# Designing an antibody Fv against a DUF3489 domain

An arginine near the start of a short helix marks this site on a DUF3489 domain-containing protein from Rhodospirillales. A second arginine lies one turn along, and a loop carrying tryptophan and leucine comes just before.

Target sequence: MAPPPEKKDRRPRDSKQAQLIAMLKRPQGASINEIVSSFGWLPRTARGAIAGALKKKLGLNIVSEKIDSRRIYRIKE

Starting Fv: VH: EVQLLESGGGLVQPGGSLRLSCAASGFTFGDDDLMWVRQAPGKGLEWVSGIYVRDDIIVYADSVKGRFTISRDNSKNTLYLQMNSLRAEDTAVYYCAYRKDDEYEPRGIDIWGQGTMVTVSS VL: DIQMTQSPSTLSASVGDRVTITCRASQSVKNYFAWYQQKPGKAPKLLIYKASSLASGVPSRFSGSGSGTEFTLTISSLQPDDFATYYCQQEYKIPTFGQGTKVEIK

Predicted structure:
């Protein structure tokens, strides 16, 4: 996996979506907190990207479960 | 009959501190979004801070980060804003705001208090 | 931060006029965008959320359009109750408001 771009605020849109997919493909998945921190989004923006862009448009199989009072999202293949 | 009521505003000197409270009636905060928005006299709206309770996330505007602390007390159904190191620029009406968390949809802010005035002046 | 710029800052209009207010975001906010109305001494009132959805109890003469970086609030036939200041807001990232547009009686 390539390292992140040098400039945080200059990332292309496709790069952010690819980064989100990579985060959700990890065995531990990602919480909304981690996604918000990585992209500078609000929580609903993060949930909207998962539900809309990834799940609905791309058809990715995304599951979630609550662990230690936090909801963890993962891509399940 | 949903209502938000702010209190704790007043006159304070630069460098001072003040704690704002916002009591909810007619509903319980729950896992929904809680926010403070301010408006300097004759000026526009500025978002200050929010608690995204479902995700356990707190966010601050850069202008207040490190000086203001947002918190809540579930037993009192009350939102707080602790304001330290106050500056003249912090002079504003402070609104408490609430938004029901709709997991997927942007909802805007549909429930606002009437505001409490904070004046930071020598 | 995402900067929101409204145009015009002040608008003079007569009852019955079609009024259009625009808001430009410094980067895409998709549809994470709302319009508010505020009258002196009152809290803001939500008019439009999700760029184009009318909030509960808001008259149908109000409409919103746009996505990404360019957004428009339209009042199809201005009424006396509509003389107020209007604010756009994004909530894609740390929320920010436009500077406001004051709609005044001509």
């Amino acid at each position: 996996m390539a390292p992140p771009p040098e400039k945080k605020d200059r990332r292309p849109r496709d790069s952010k979506q690819a980064q989100l997919i990579a985060m959700l493909k990890r065995p531990q998945g990602a919480s909304i907190n981690e996604i918000v921190s990585s992209f500078g989004w609000l929580p609903r923006t993060a949930r909207g990207a998962i539900a809309g862009a990834l799940k609905k448009k791309l058809g990715l199989n995304i599951v979630s479960e609550k662990i230690d009072s936090r909801r963890i999202y993962r891509i399940k293949e | 009959e949903v209502q938000l009521l702010e209190s704790g505003g007043g006159l304070v000197q630069p460098g001072g501190s003040l704690r704002l409270s916002c009591a909810a009636s007619g509903f319980t905060f729950g896992d929904d979004d809680l926010m403070w928005v301010r408006q300097a006299p004759g000026k526009g709206l500025e978002w200050v801070s929010g608690i995204y309770v479902r995700d356990d996330i707190i966010v601050y505007a850069d202008s207040v980060k490190g000086r203001f602390t947002i918190s809540r007390d579930n037993s009192k159904n009350t939102l707080y804003l602790q304001m330290n190191s106050l500056r003249a620029e912090d002079t504003a009406v402070y609104y408490c705001a609430y938004r029901k968390d709709d997991e997927y949809e942007p909802r805007g802010i549909d429930i606002w208090g009437q505001g409490t005035m904070v004046t930071v002046s020598s | 931060d995402i900067q929101m710029t409204q145009s015009p800052s002040t608008l003079s209009a007569s009852v019955g006029d079609r009024v259009t207010i625009t808001c430009r975001a410094s980067q895409s906010v998709k549809n994470y965008f709302a319009w508010y109305q505020q009258k002196p001494g009152k809290a803001p009132k939500l008019l439009i959320y999700k760029a184009s959805s009318l909030a509960s109890g808001v008259p149908s003469r109000f409409s919103g359009s746009g996505s990404g970086t360019e957004f428009t609030l339209t009042i199809s036939s201005l009424q006396p109750d509509d003389f107020a200041t209007y604010y756009c807001q994004q909530e894609y990232k740390i929320p920010t408001f436009g500077q406001g547009t004051k709609v005044e009686i001509k």

HC and LC denote the binder's heavy and light chains, and residues without either label belong to the target. Numbering is sequential along each chain. Every structure and binding effect described here is a computational prediction, not a measurement. Each step makes one change to the reference, the best design so far.

## Step 1: glutamate in place of HC Asp102

HC Asp102, in CDR-H3, only grazes Arg44. Does glutamate make the binder stickier?

Prediction: No, about equally sticky, so the reference stands. HC Glu102 makes no lasting target contact, while HC Tyr104 gains packing against Gly48. The original touch probably contributes little.

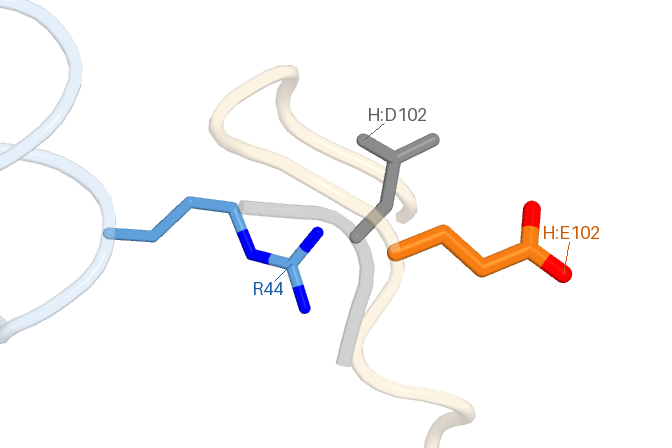
Glutamate in place of HC Asp102 near Arg44, with the old side chain gray, the new one orange and target residues blue. Throughout, dashed lines are the polar contacts of just the one model drawn; the text follows the consensus of the predictions, so the two can differ.

## Step 2: tryptophan in place of HC Pro106

HC Pro106, also in CDR-H3, brushes Arg44. Does tryptophan improve binding, or is it a liability?

Prediction: It's a liability, and is dropped. No reliable bound arrangement emerges. The large ring may crowd the interface, or the loop may need proline's rigidity.

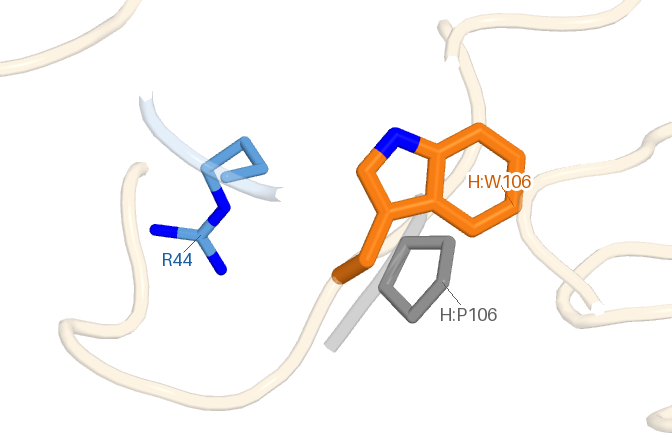
Tryptophan in place of HC Pro106, with Arg44.

## Step 3: threonine in place of LC Ser28

LC Ser28, in CDR-L1, has no stable contact with the target. Should threonine be avoided?

Prediction: Not necessarily; it's neutral, and serine stays. Threonine makes no stable contact either, so its extra methyl group probably has nothing to act on.

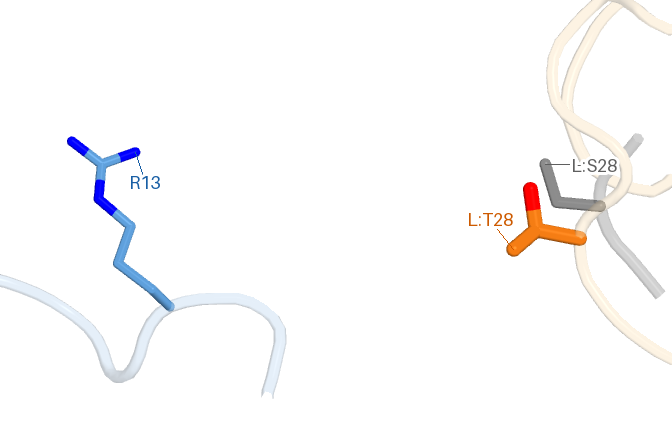
Threonine in place of LC Ser28, with Arg13.

## Step 4: proline in place of HC Val59

HC Val59, in CDR-H2, makes no persistent target contact. Which way, if any, does proline move binding?

Prediction: Downward; binding deteriorates and valine stays. Proline also lacks lasting contacts, so these offer no explanation. Its constrained backbone may distort the strand supporting CDR-H2.

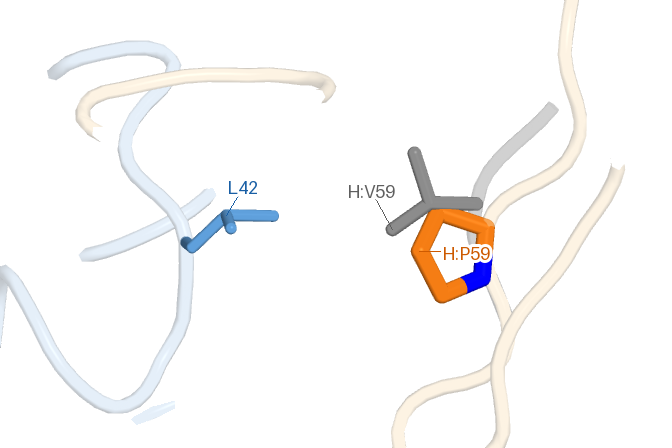
Proline in place of HC Val59, with Leu42.

## Step 5: lysine in place of HC Asp101

HC Asp101, in CDR-H3, forms a salt bridge with Arg47. A colleague expects the lysine variant to bind more poorly than the reference. Is that so?

Prediction: Yes, it binds more poorly and is set aside. Its placement on the target is uncertain. Reversing the charge probably turns attraction to Arg47 into repulsion.

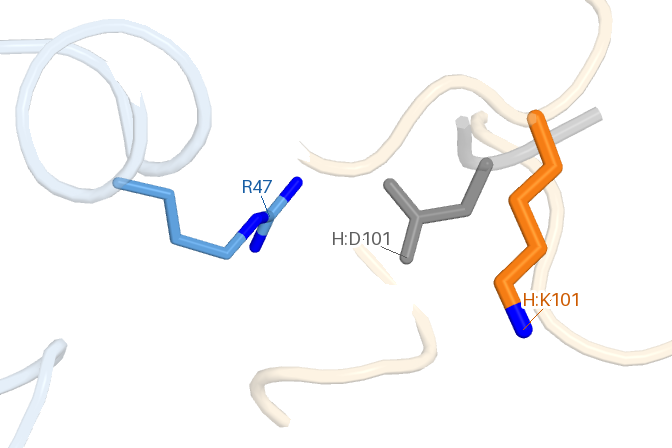
Lysine in place of HC Asp101, with Arg47.

## Step 6: glycine in place of HC Asp55

HC Asp55, in CDR-H2, rests against Ile32 and Pro43 and forms a salt bridge with Arg47. What verdict does glycine deserve?

Prediction: Very unfavourable; binding falls sharply and aspartate stays. The variant cannot be positioned with confidence. Glycine removes both the charge and the packing surface and may loosen the loop, any of which could contribute.

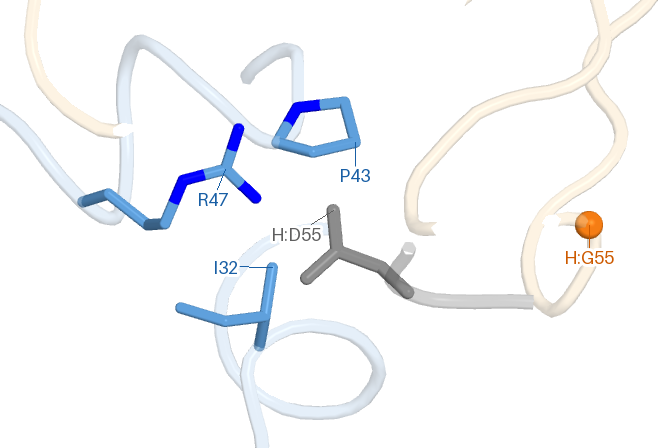
Glycine in place of HC Asp55, overlaid on the earlier design's pose, with Ile32, Pro43 and Arg47.

## Step 7: arginine in place of LC Ser28

LC Ser28 still sits without a steady partner on the target. Does a long, positive arginine make the binder stickier?

Prediction: No, about equally sticky, and the reference is unchanged. Arginine finds no steady partner either. With threonine also tolerated, this position seems to lie outside the working interface.

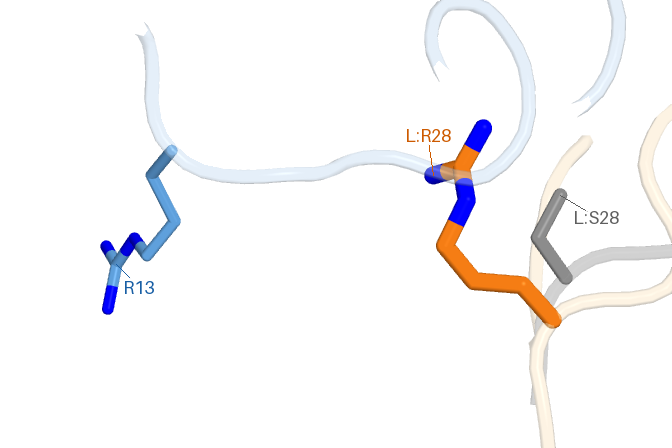
Arginine in place of LC Ser28, with Arg13.

## Step 8: aspartate in place of HC Ile57

HC Ile57, in CDR-H2, nestles against Ile32, Asn33, Val36 and Pro43. Is aspartate an improvement or a liability?

Prediction: It's a severe liability, and is discarded. No dependable complex emerges. This patch is mostly nonpolar, so a carboxylate would probably give up water without finding a compensating charge.

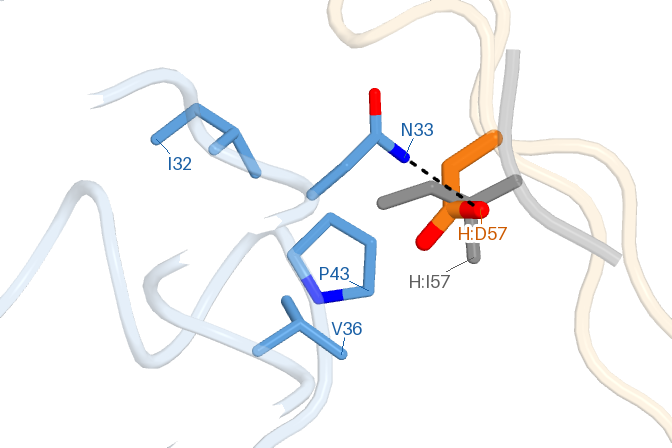
Aspartate in place of HC Ile57, with Ile32, Asn33, Val36 and Pro43.

## Step 9: phenylalanine in place of LC Tyr92

LC Tyr92, in CDR-L3, lies against Trp41 and Thr45 and makes backbone hydrogen bonds with Leu42 and Thr45. Should phenylalanine be avoided?

Prediction: No, it boosts binding, and this variant becomes the reference. LC Phe92 keeps the same contacts, so they do not explain the gain. Perhaps the ring is easier to bury without its hydroxyl.

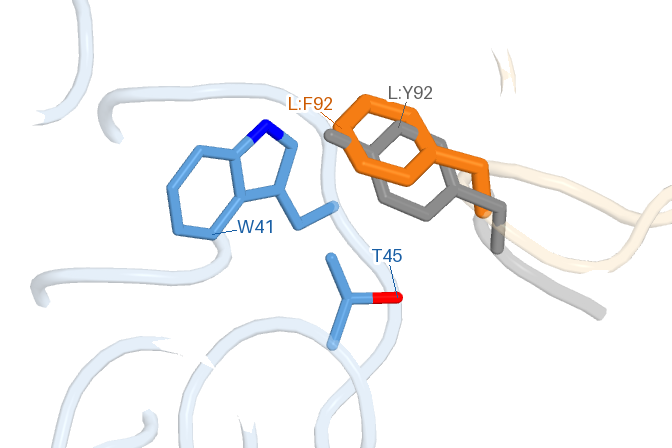
Phenylalanine in place of LC Tyr92, with Trp41 and Thr45.

## Step 10: tyrosine in place of HC Asp101

In this reference, HC Asp101 forms salt bridges with both Arg44 and Arg47. In which direction, if any, does tyrosine shift binding?

Prediction: Downward; binding weakens and aspartate stays. Tyrosine leans on Arg47 and hydrogen-bonds to it. LC Glu91 gains a salt bridge with Arg44, but HC Asp33 loses its own, and HC Glu105 loses a backbone hydrogen bond there. The neutral ring seems a poor substitute for negative charge.

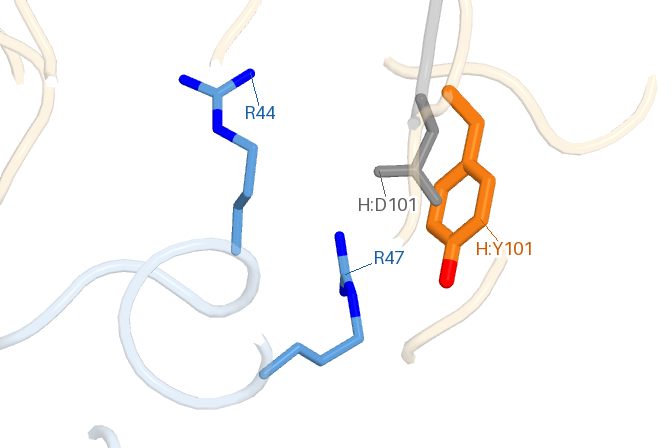
Tyrosine in place of HC Asp101, with Arg44 and Arg47.

## Step 11: arginine in place of LC Phe92

LC Phe92 presses against Trp41 and Thr45, with backbone hydrogen bonds to Leu42 and Thr45. Is a colleague right to suspect that arginine weakens binding?

Prediction: Yes, binding is weaker, and phenylalanine stays. Arginine keeps the hydrogen bonds and the Trp41 contact but no longer packs against Thr45. An aromatic ring probably covers this surface better, and positive charge may be unwelcome on so basic a target.

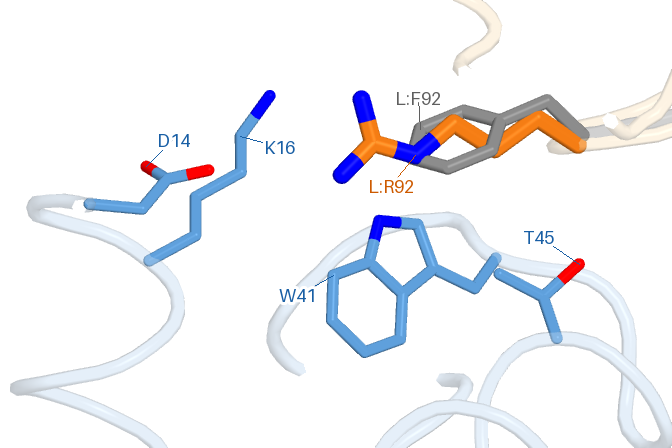
Arginine in place of LC Phe92, with Asp14, Lys16, Trp41 and Thr45.

## Step 12: aspartate in place of HC Glu103

HC Glu103, in CDR-H3, makes a backbone hydrogen bond with Arg47. What is the verdict on the shorter aspartate?

Prediction: Favourable; binding goes up, and the change joins LC Phe92 in the reference. HC Asp103 makes a salt bridge and a backbone hydrogen bond with Arg44. HC Ile57 gains packing on Val36 and HC Tyr104 on Gly48, although HC Arg107 now lies near the like-charged Arg44. The shorter side chain probably positions its charge better.

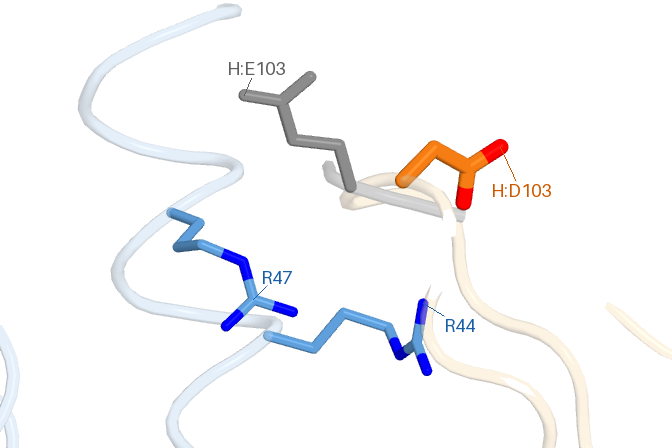
Aspartate in place of HC Glu103, with Arg44 and Arg47.

## Step 13: glutamine in place of HC Tyr52

HC Tyr52, in CDR-H2, lies across Leu42 and Pro43. Does glutamine make the binder stickier?

Prediction: No, much less sticky, so tyrosine stays. The binding geometry is left unresolved. A flexible, polar amide probably cannot replace a broad ring against these nonpolar residues.

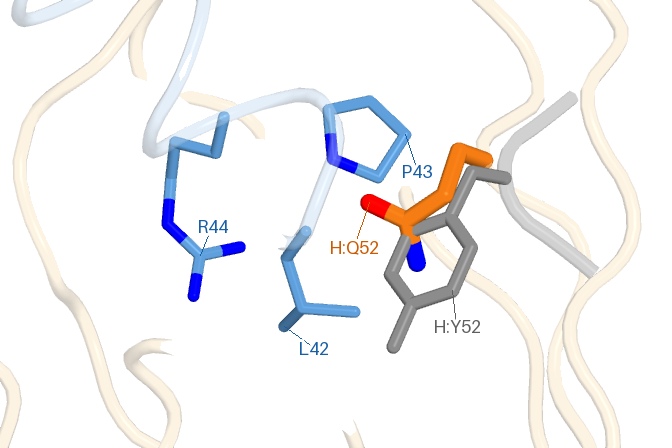
Glutamine in place of HC Tyr52, with Leu42, Pro43 and Arg44.

## Step 14: tyrosine in place of HC Asp101

HC Asp101 still pairs with Arg44 and Arg47, now with HC Asp103 nearby. In this setting, does tyrosine help binding or harm it?

Prediction: It harms binding greatly and is rejected. Tyrosine again packs against and hydrogen-bonds to Arg47. HC Lys100 and HC Asp103 lose backbone hydrogen bonds with Arg44, and HC Asp55 slips off Ile32. Besides removing charge, the ring may unsettle its neighbours.

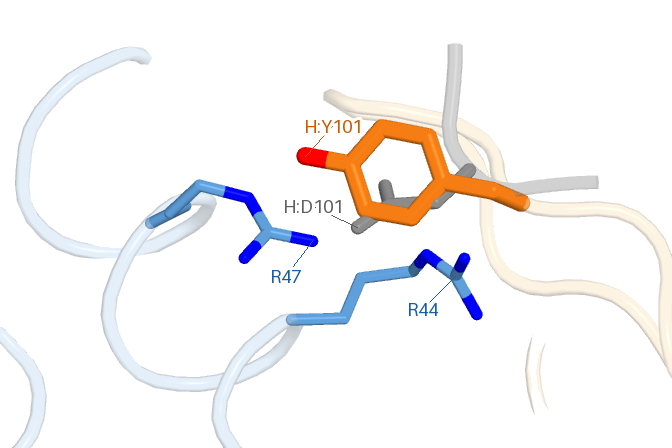
Tyrosine in place of HC Asp101, with Arg44 and Arg47.

## Step 15: serine in place of HC Asp101

Serine is small and polar, without the charge that links HC Asp101 to Arg44 and Arg47. Should it be avoided?

Prediction: Yes, binding drops, and aspartate remains. Serine only skims the arginines. Since lysine, tyrosine and serine all fare worse, the likely common cause is lost negative charge rather than bulk alone.

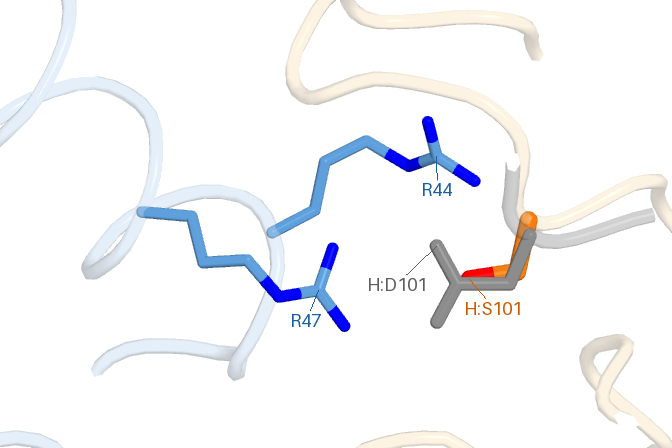
Serine in place of HC Asp101, with Arg44 and Arg47.

## Step 16: glutamate in place of HC Arg99

HC Arg99, in CDR-H3, holds its positive charge close to Arg44. Which way, if any, does glutamate take binding?

Prediction: Upward; binding improves and the change is kept. HC Glu99 forms a salt bridge with Arg44, probably replacing repulsion with attraction. HC Pro106 and LC Tyr32 gain packing on Arg44, and HC Arg54 on Arg47. These gains apparently outweigh the loss of the HC Asp101 and HC Lys100 links to Arg44 and of HC Ile57's contact with Ile32.

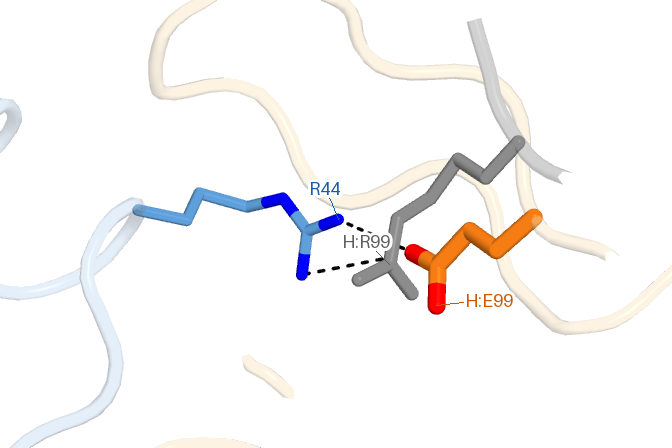
Glutamate in place of HC Arg99, with Arg44.

## The final design

The best design carries LC Phe92, HC Asp103 and HC Glu99. It is predicted to bind far better than the start, with a confidently modelled interface.

Final Fv: VH: EVQLLESGGGLVQPGGSLRLSCAASGFTFGDDDLMWVRQAPGKGLEWVSGIYVRDDIIVYADSVKGRFTISRDNSKNTLYLQMNSLRAEDTAVYYCAYEKDDDYEPRGIDIWGQGTMVTVSS VL: DIQMTQSPSTLSASVGDRVTITCRASQSVKNYFAWYQQKPGKAPKLLIYKASSLASGVPSRFSGSGSGTEFTLTISSLQPDDFATYYCQQEFKIPTFGQGTKVEIK

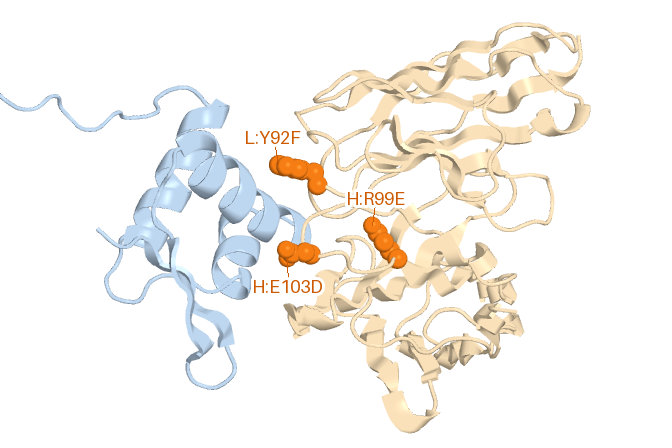
The whole final complex, with the target pale blue, the binder pale orange and side chains that differ from the start as orange spheres.

## What this target wants

The predictions favour acidic side chains around the target's arginines. In the final model, HC Asp33, HC Glu99 and LC Glu91 pair with Arg44, while HC Asp55, HC Asp101 and HC Asp103 pair with Arg47. Partners shift between models, so the acidic cluster may matter more than any fixed pairing. Length counts too: aspartate is preferred to glutamate at HC 103.

The neighbouring surface favours hydrophobic packing: tyrosine at HC 52 over Leu42 and Pro43, isoleucine at HC 57 against Val36 and Pro43, and phenylalanine at LC 92 against Trp41 and Thr45.

The predictions argue against removing the acids at HC 55 and HC 101, placing positive charge at HC 99 or LC 92, and swapping HC Tyr52 or HC Ile57 for small or flexible polar residues. They also disfavour proline at HC 59 and tryptophan at HC 106, where loop shape may be at stake. The changes tried at LC 28 and HC 102 make little predicted difference.